The target is a DUF192 domain-containing protein from the Microgenomates group, and the sequence used here may represent a single domain of it.

Target sequence: MVGVAFKKNITPVYFETRWGLHTFFVRKPIDVVICDDNFIVRKIMRNLKPWKVLFWDPRYKKVLELPLNYKKYSKVKIGDRIQF

Its binding site combines a loop running from Thr17 to Lys28, rich in aromatic residues, with a largely hydrophobic stretch from Trp51 to Trp56 and the strand residues Val13, Phe15 and Glu65.

The starting design is a helical minibinder of 78 residues: MTAEEILKKFQNREISAKEAAKLLIELIKEEGPSEEIQKAFNQVVKEVRERGDEEALYAIAKILHGNGFHPAFYPYNQ

Co-folded model of the target and the binder:
């Protein structure tokens, strides 16, 4: 359980998982960027609505969860190397 | 069974939402993810929500978690 800090500022969240994610209980759409172990973008899902699942190739485990159109990553494309 | 066949059985009430979710996850693990499987899963969830079946939604979420599908963290940034 995340402890005590609910941030007013929207910030990226990084975590690792292989099979997919779901947006049950999310209140607003998000952008999702999935990278391989070398931080190369392999999948992008923009404007993922609440109450959805997103599945991807389980070879890729680096997941970046973003507010919609977060400036730092708004122009990233498949094949880009990015940093979190 | 294909993702479309699973969806149709759910829509025809031949299987529960919980069973449809389990079958679709099994299909991902056997064949890998696909747009067809993702669309079918999302359609099941959409129809469960339209039915107002909150118990089924929580069961699906639990099945997803138990099979390594992570919840998005973003509900606290709204």
């Amino acid at each position: 359980m995340v402890g005590v800090a609910f941030k007013k500022n929207i910030t990226p969240v990084y975590f690792e998982t292989r099979w997919g994610l779901h947006t049950f209980f999310v209140r607003k759409p998000i952008d999702v960027v999935i990278c391989d172990d070398n931080f190369i973008v392999r999948k992008i899902m923009r404007n993922l609505k609440p109450w959805k699942v997103l599945f991807w190739d389980p070879r890729y485990k680096k997941v970046l969860e973003l507010p919609l159109n977060y400036k730092k990553y708004s122009k990233v494309k498949i094949g880009d190397r990015i940093q979190f | 069974m294909t993702a479309e066949e699973i969806l149709k059985k759910f829509q025809n009430r031949e299987i529960s939402a919980k069973e449809a979710a389990k079958l679709l996850i099994e299909l991902i693990k056997e064949e890998g993810p696909s747009e067809e499987i993702q669309k079918a899963f999302n359609q099941v969830v959409k129809e469960v929500r339209e039915r107002g079946d909150e118990e089924a939604l929580y069961a699906i979420a639990k099945i997803l978690h138990g099979n390594g599908f992570h919840p998005a963290f973003y509900p606290y940034n709204q």

All structures and binding effects described here are computed, not measured in the laboratory. Each mutant is made from the current lead, initially this starting design, and compared with it.

The mutant F41D/L64Y/F73Y is predicted to diminish binding greatly. In the lead, binder Phe41 rests on target Val53 and Phe55, binder Leu64 on target His22, Phe24 and Val53, and binder Phe73 on target Val13 and Phe15. The mutant cannot be placed reliably. Burying a carboxylate and adding bulk or hydroxyl groups at these hydrophobic contacts could each be costly.

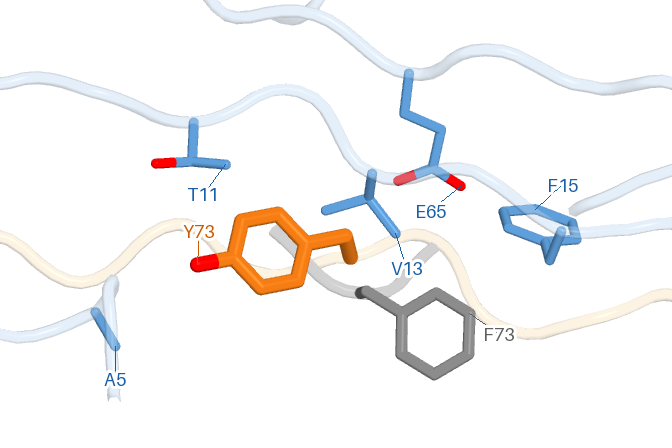
F73Y near target Val13, Phe15 and Glu65, with the old side chain gray, the new one orange and target residues blue. The close-ups each come from a single predicted structure, whose polar contacts are dashed; the text counts only contacts that most of the models share.

P33F, in the loop between helices 2 and 3, gives a poorer predicted binder. Phenylalanine meets target Phe55 and Trp56 just as proline does, but binder Lys29 loses its contact with target Trp19. Proline's rigidity may help position the neighboring helix.

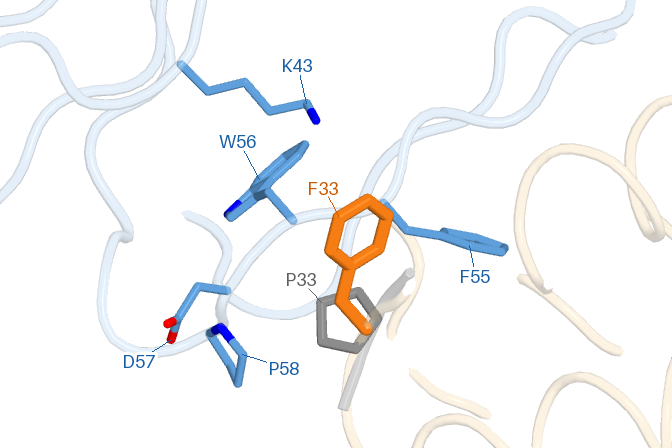
P33F beside target Phe55, Trp56 and Asp57.

V45K/Y74W/Y76Q is predicted to destabilize the complex severely, and no dependable pose emerges. In the lead, binder Val45 lies against target Phe24, while binder Tyr74 and Tyr76 hardly engage the target. A charged lysine at that nonpolar contact is a plausible cause, though the replacements are not tested separately.

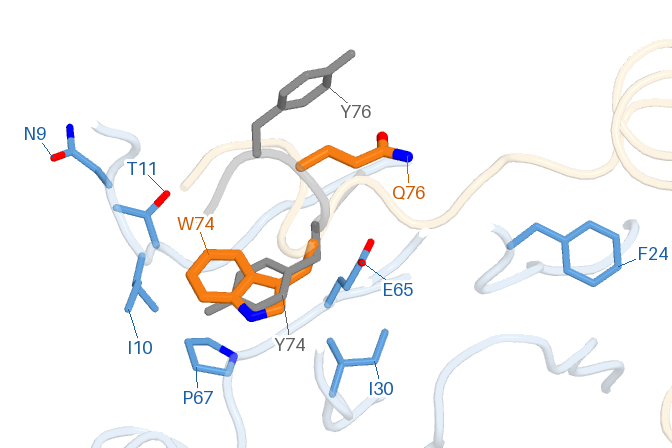
Y74W/Y76Q with target Ile10, Ile30, Glu65 and Pro67.

With H70F, in the loop after helix 4, predicted binding is essentially unchanged. Binder His70 touches target Phe15 and Thr17 and forms backbone hydrogen bonds with target Gly20 and His22. Phenylalanine keeps only the His22 bond, and binder His65 also lets go of that target residue. The contacts do not explain why these losses cost so little, and the replacement is not kept.

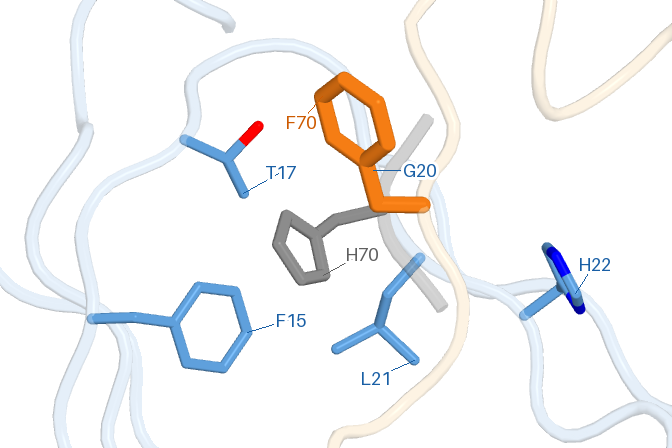
H70F among target Phe15, Thr17, Gly20 and His22.

I28L, in helix 2, is predicted to boost binding and gives the new lead. Isoleucine contacts target Trp19 and Phe55, whereas leucine retains only Phe55. Binder Ile37 now meets that ring in place of binder Gln38, and binder Val45 reaches target Trp51. Moving the side chain's branch point may let the helices settle more favorably against these aromatics.

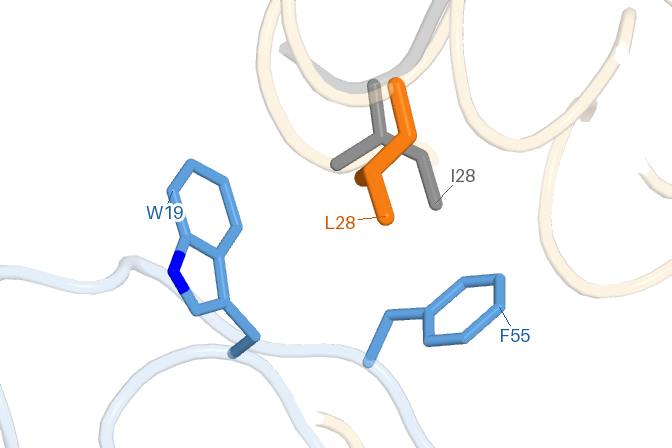
I28L next to target Trp19 and Phe55.

The modelled interface improves with H70S, which is carried forward. Serine gives up target Phe15 but retains the contact with Thr17 and the backbone bonds to Gly20 and His22. Elsewhere, binder Gln38 regains target Phe55, while binder Pro71 and Pro75 leave target His22 and Val26, respectively. Since phenylalanine is tolerated here too, a particular ring seems unnecessary, and a small side chain may ease backbone pairing.

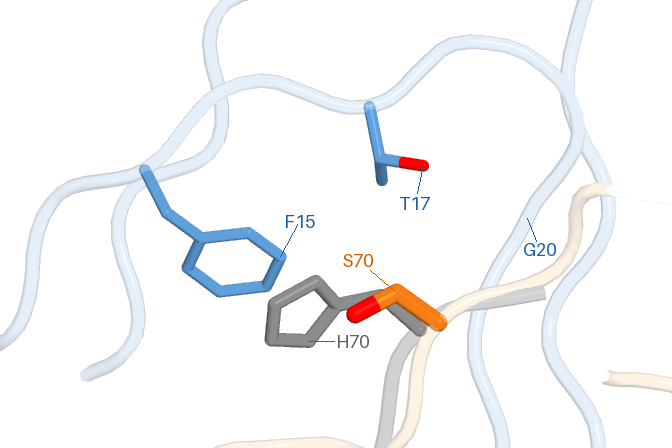
H70S with target Phe15, Thr17 and Gly20.

K29R/I37E/F41H is a far poorer predicted binder. Arginine preserves lysine's contact with target Trp19, and histidine still sits on target Val53 and Phe55, but glutamate only grazes the Phe55 ring that binder Ile37 covers. Making this face of helix 3 more polar probably suits the hydrophobic patch badly, although no single replacement can be blamed.

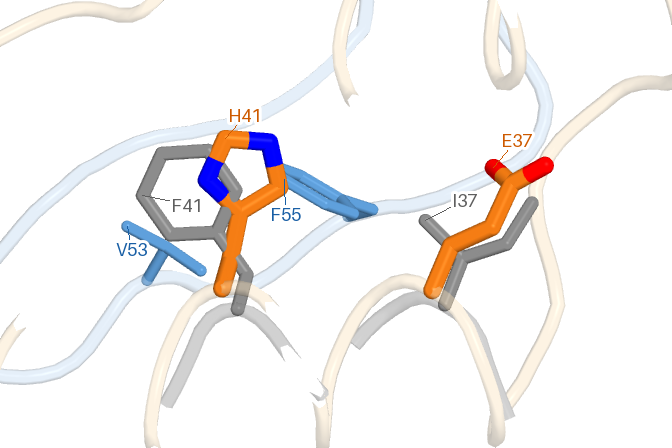
I37E/F41H opposite target Val53 and Phe55.

P75Y, in helix 5, is expected to hurt. Binder Pro75 nestles among target Ile30, Leu66 and Pro67, whereas tyrosine merely brushes target Ala5. Losing that nonpolar packing apparently outweighs the gains, which include a hydrogen bond from binder Tyr74 to the backbone of target Thr11.

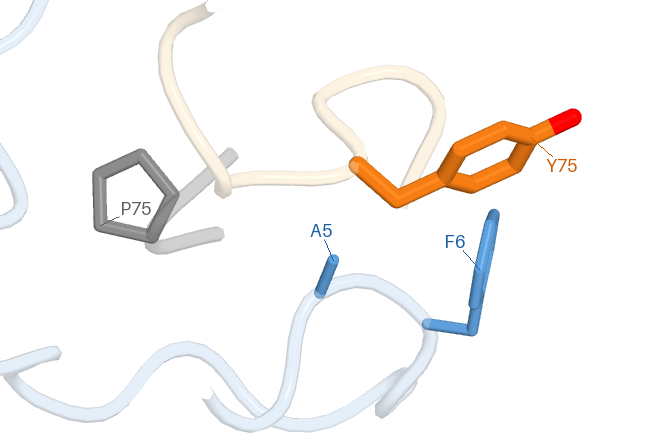
P75Y near target Ala5 and Phe6, with the old binder superimposed on the new pose.

With I37P, the modelled interface deteriorates. Proline keeps little of isoleucine's contact with target Phe55, and binder Pro33 loses that ring as well. The shorter side chain, perhaps together with a distortion of helix 3, seems to leave the aromatic less well covered.

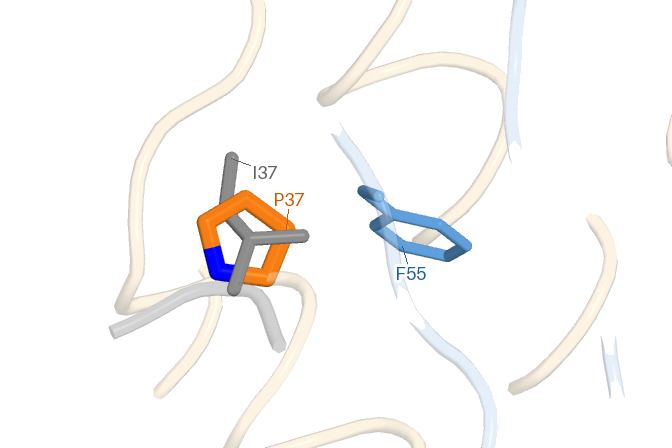
I37P beside target Phe55.

V45I, in helix 3, leaves predicted binding about the same and is not adopted. Both side chains contact target Phe24 and Trp51, so the extra carbon appears to fit without finding a new partner.

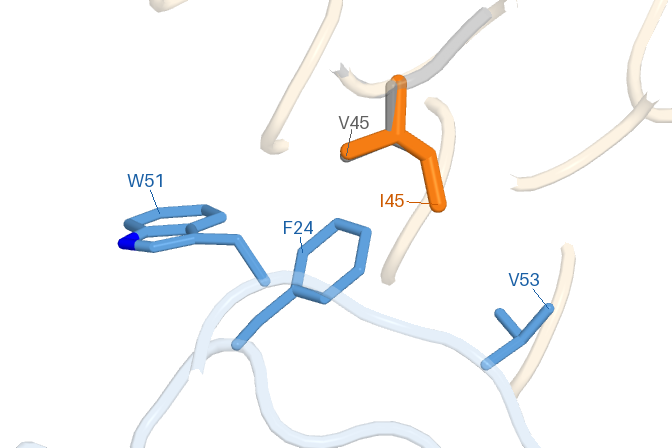
V45I with target Phe24, Trp51 and Val53.

Y74I is expected neither to help nor to hurt, and the lead stands. Binder Tyr74 lies along target Val26, Arg27 and Lys28. Isoleucine instead occupies a mostly hydrophobic target patch including Ile10, Val13, Ile30 and Leu66, with its backbone bonded to target Glu65. So large a shift without benefit suggests that helix 5 has more than one comparable placement.

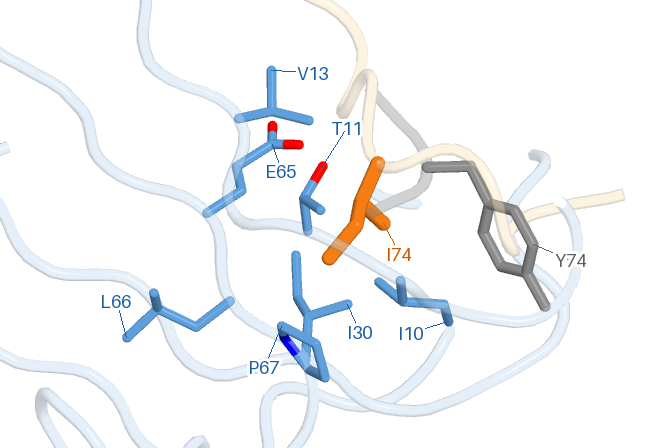
Y74I among target Ile10, Val13, Ile30, Glu65 and Leu66.

Y76R has little effect on predicted binding and is set aside. Binder Tyr76 contacts target Lys28 and Pro67 and hydrogen-bonds to the target backbone at Pro29 and Leu68, while arginine only skims target Asn9 and Ile10. The tyrosine's interactions may contribute little, as would suit a mobile chain end.

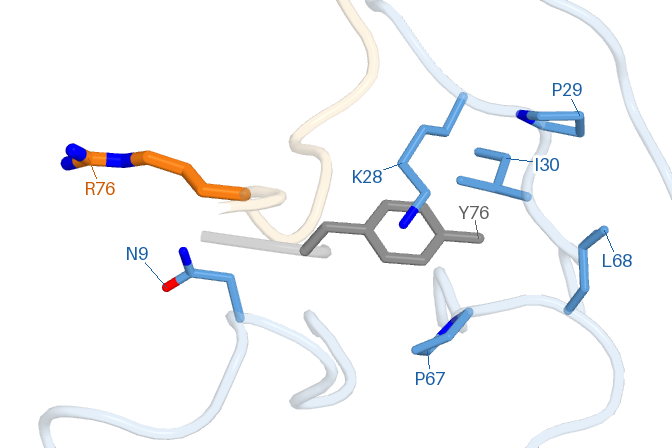
Y76R with target Asn9, Lys28, Pro29, Pro67 and Leu68.

F69I/A72S/P75Y is predicted to stabilize the complex and becomes the current lead. In the binder loop, Ile69 keeps phenylalanine's contacts with target Trp19 and Gly20 but exchanges Phe55 for Leu21 and His22. Binder Ser72 retains the backbone bond to target His22 and trades alanine's contact with target Thr23 for a hydrogen bond to Glu65, whose carboxylate is a natural partner for a hydroxyl. Binder Ser70 also gains a hydrogen bond to target Thr17. Binder Tyr75 leaves proline's patch for target Phe25. Because P75Y alone is unfavorable, the loop replacements may supply the gain or give tyrosine a better setting, but their shares are unknown.

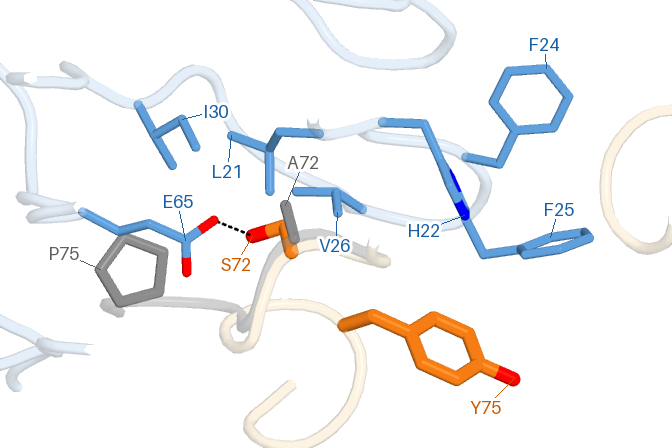
A72S/P75Y with target His22, Phe25 and Glu65, the old binder being overlaid on the new pose.

In this background, V45I gives an equivalent predicted binder and is not retained. Isoleucine again matches valine's contacts with target Phe24 and Trp51, suggesting that either branched side chain suffices.

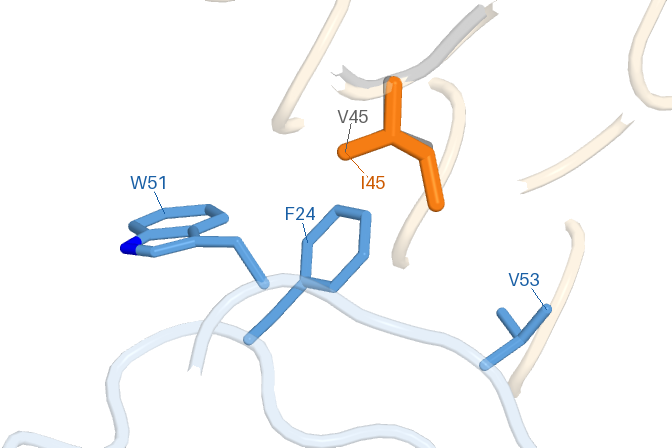
V45I facing target Phe24, Trp51 and Val53.

R49E/L64F/F73L is predicted to diminish binding sharply. Glutamate still touches target Trp51 but cannot offer arginine's potential cation–π attraction. Binder Phe64 keeps leucine's partners, target His22, Phe24 and Val53, and might crowd them. Binder Leu73 holds target Phe15 and the backbone bond to Glu65 but no longer reaches Val13. These modest contact changes do not by themselves explain so large a loss.

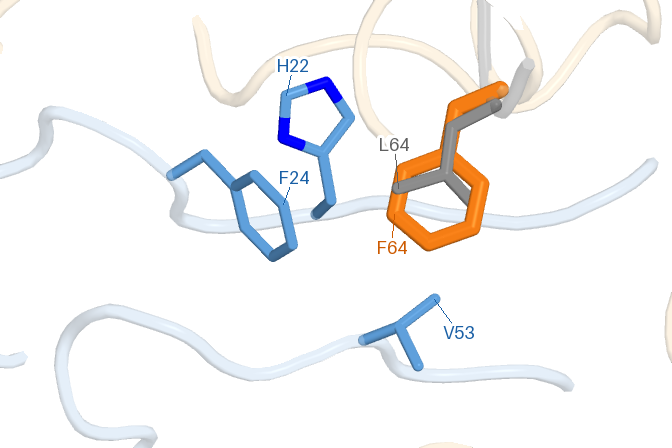
L64F against target His22, Phe24 and Val53.

With F41L, the modelled interface holds roughly steady, and the lead is unchanged. Leucine covers target Val53 and Phe55 as phenylalanine does, although binder Pro33 loses target Asp57. Taken with the unfavorable mutants containing aspartate or histidine here, this suggests that hydrophobicity matters more than aromaticity.

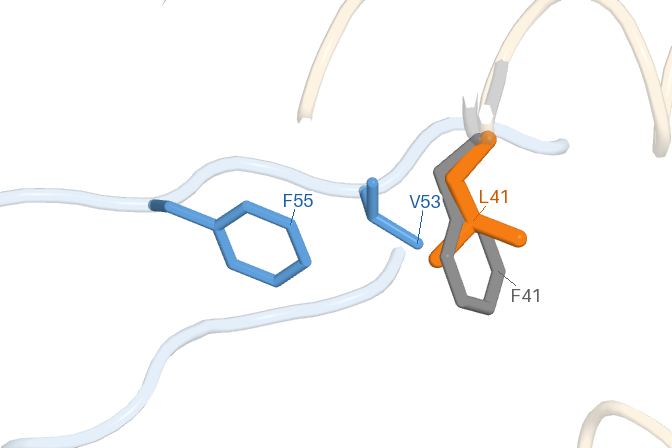
F41L beside target Val53 and Phe55.

The best design overall carries I28L/F69I/H70S/A72S/P75Y. It is a far better predicted binder than the starting design, and its interface is modelled with confidence.

Final sequence: MTAEEILKKFQNREISAKEAAKLLIELLKEEGPSEEIQKAFNQVVKEVRERGDEEALYAIAKILHGNGISPSFYYYNQ

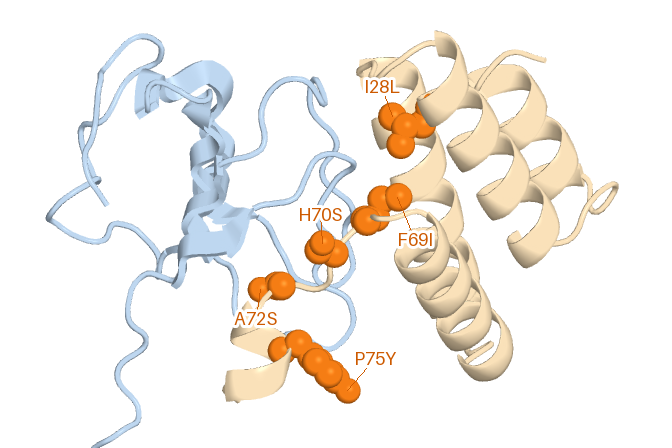
The whole final complex, with the target pale blue, the binder pale orange and side chains that differ from the start shown as orange spheres.

For this target, the predictions favor nonpolar cover over Trp19, Phe24, Trp51, Val53 and Phe55. The binder supplies it with Leu28, Pro33, Ile37, phenylalanine or leucine at 41, valine or isoleucine at 45, and Leu64. They also favor a binder loop that pairs its backbone with target Gly20 and His22, with a small serine at 70. Binder Ile69, Ser72 and Tyr75 are supported only as a set, in which Ser72 bonds to target Glu65. Binder positions 74 and 76 appear more permissive.

The predictions argue against phenylalanine at binder position 33, proline at 37 and tyrosine at 75 on its own. Combined replacements also warn, less specifically, against charged or polar side chains at 37, 41 and 45, aromatic bulk at 64, and giving up binder Arg49 or Phe73.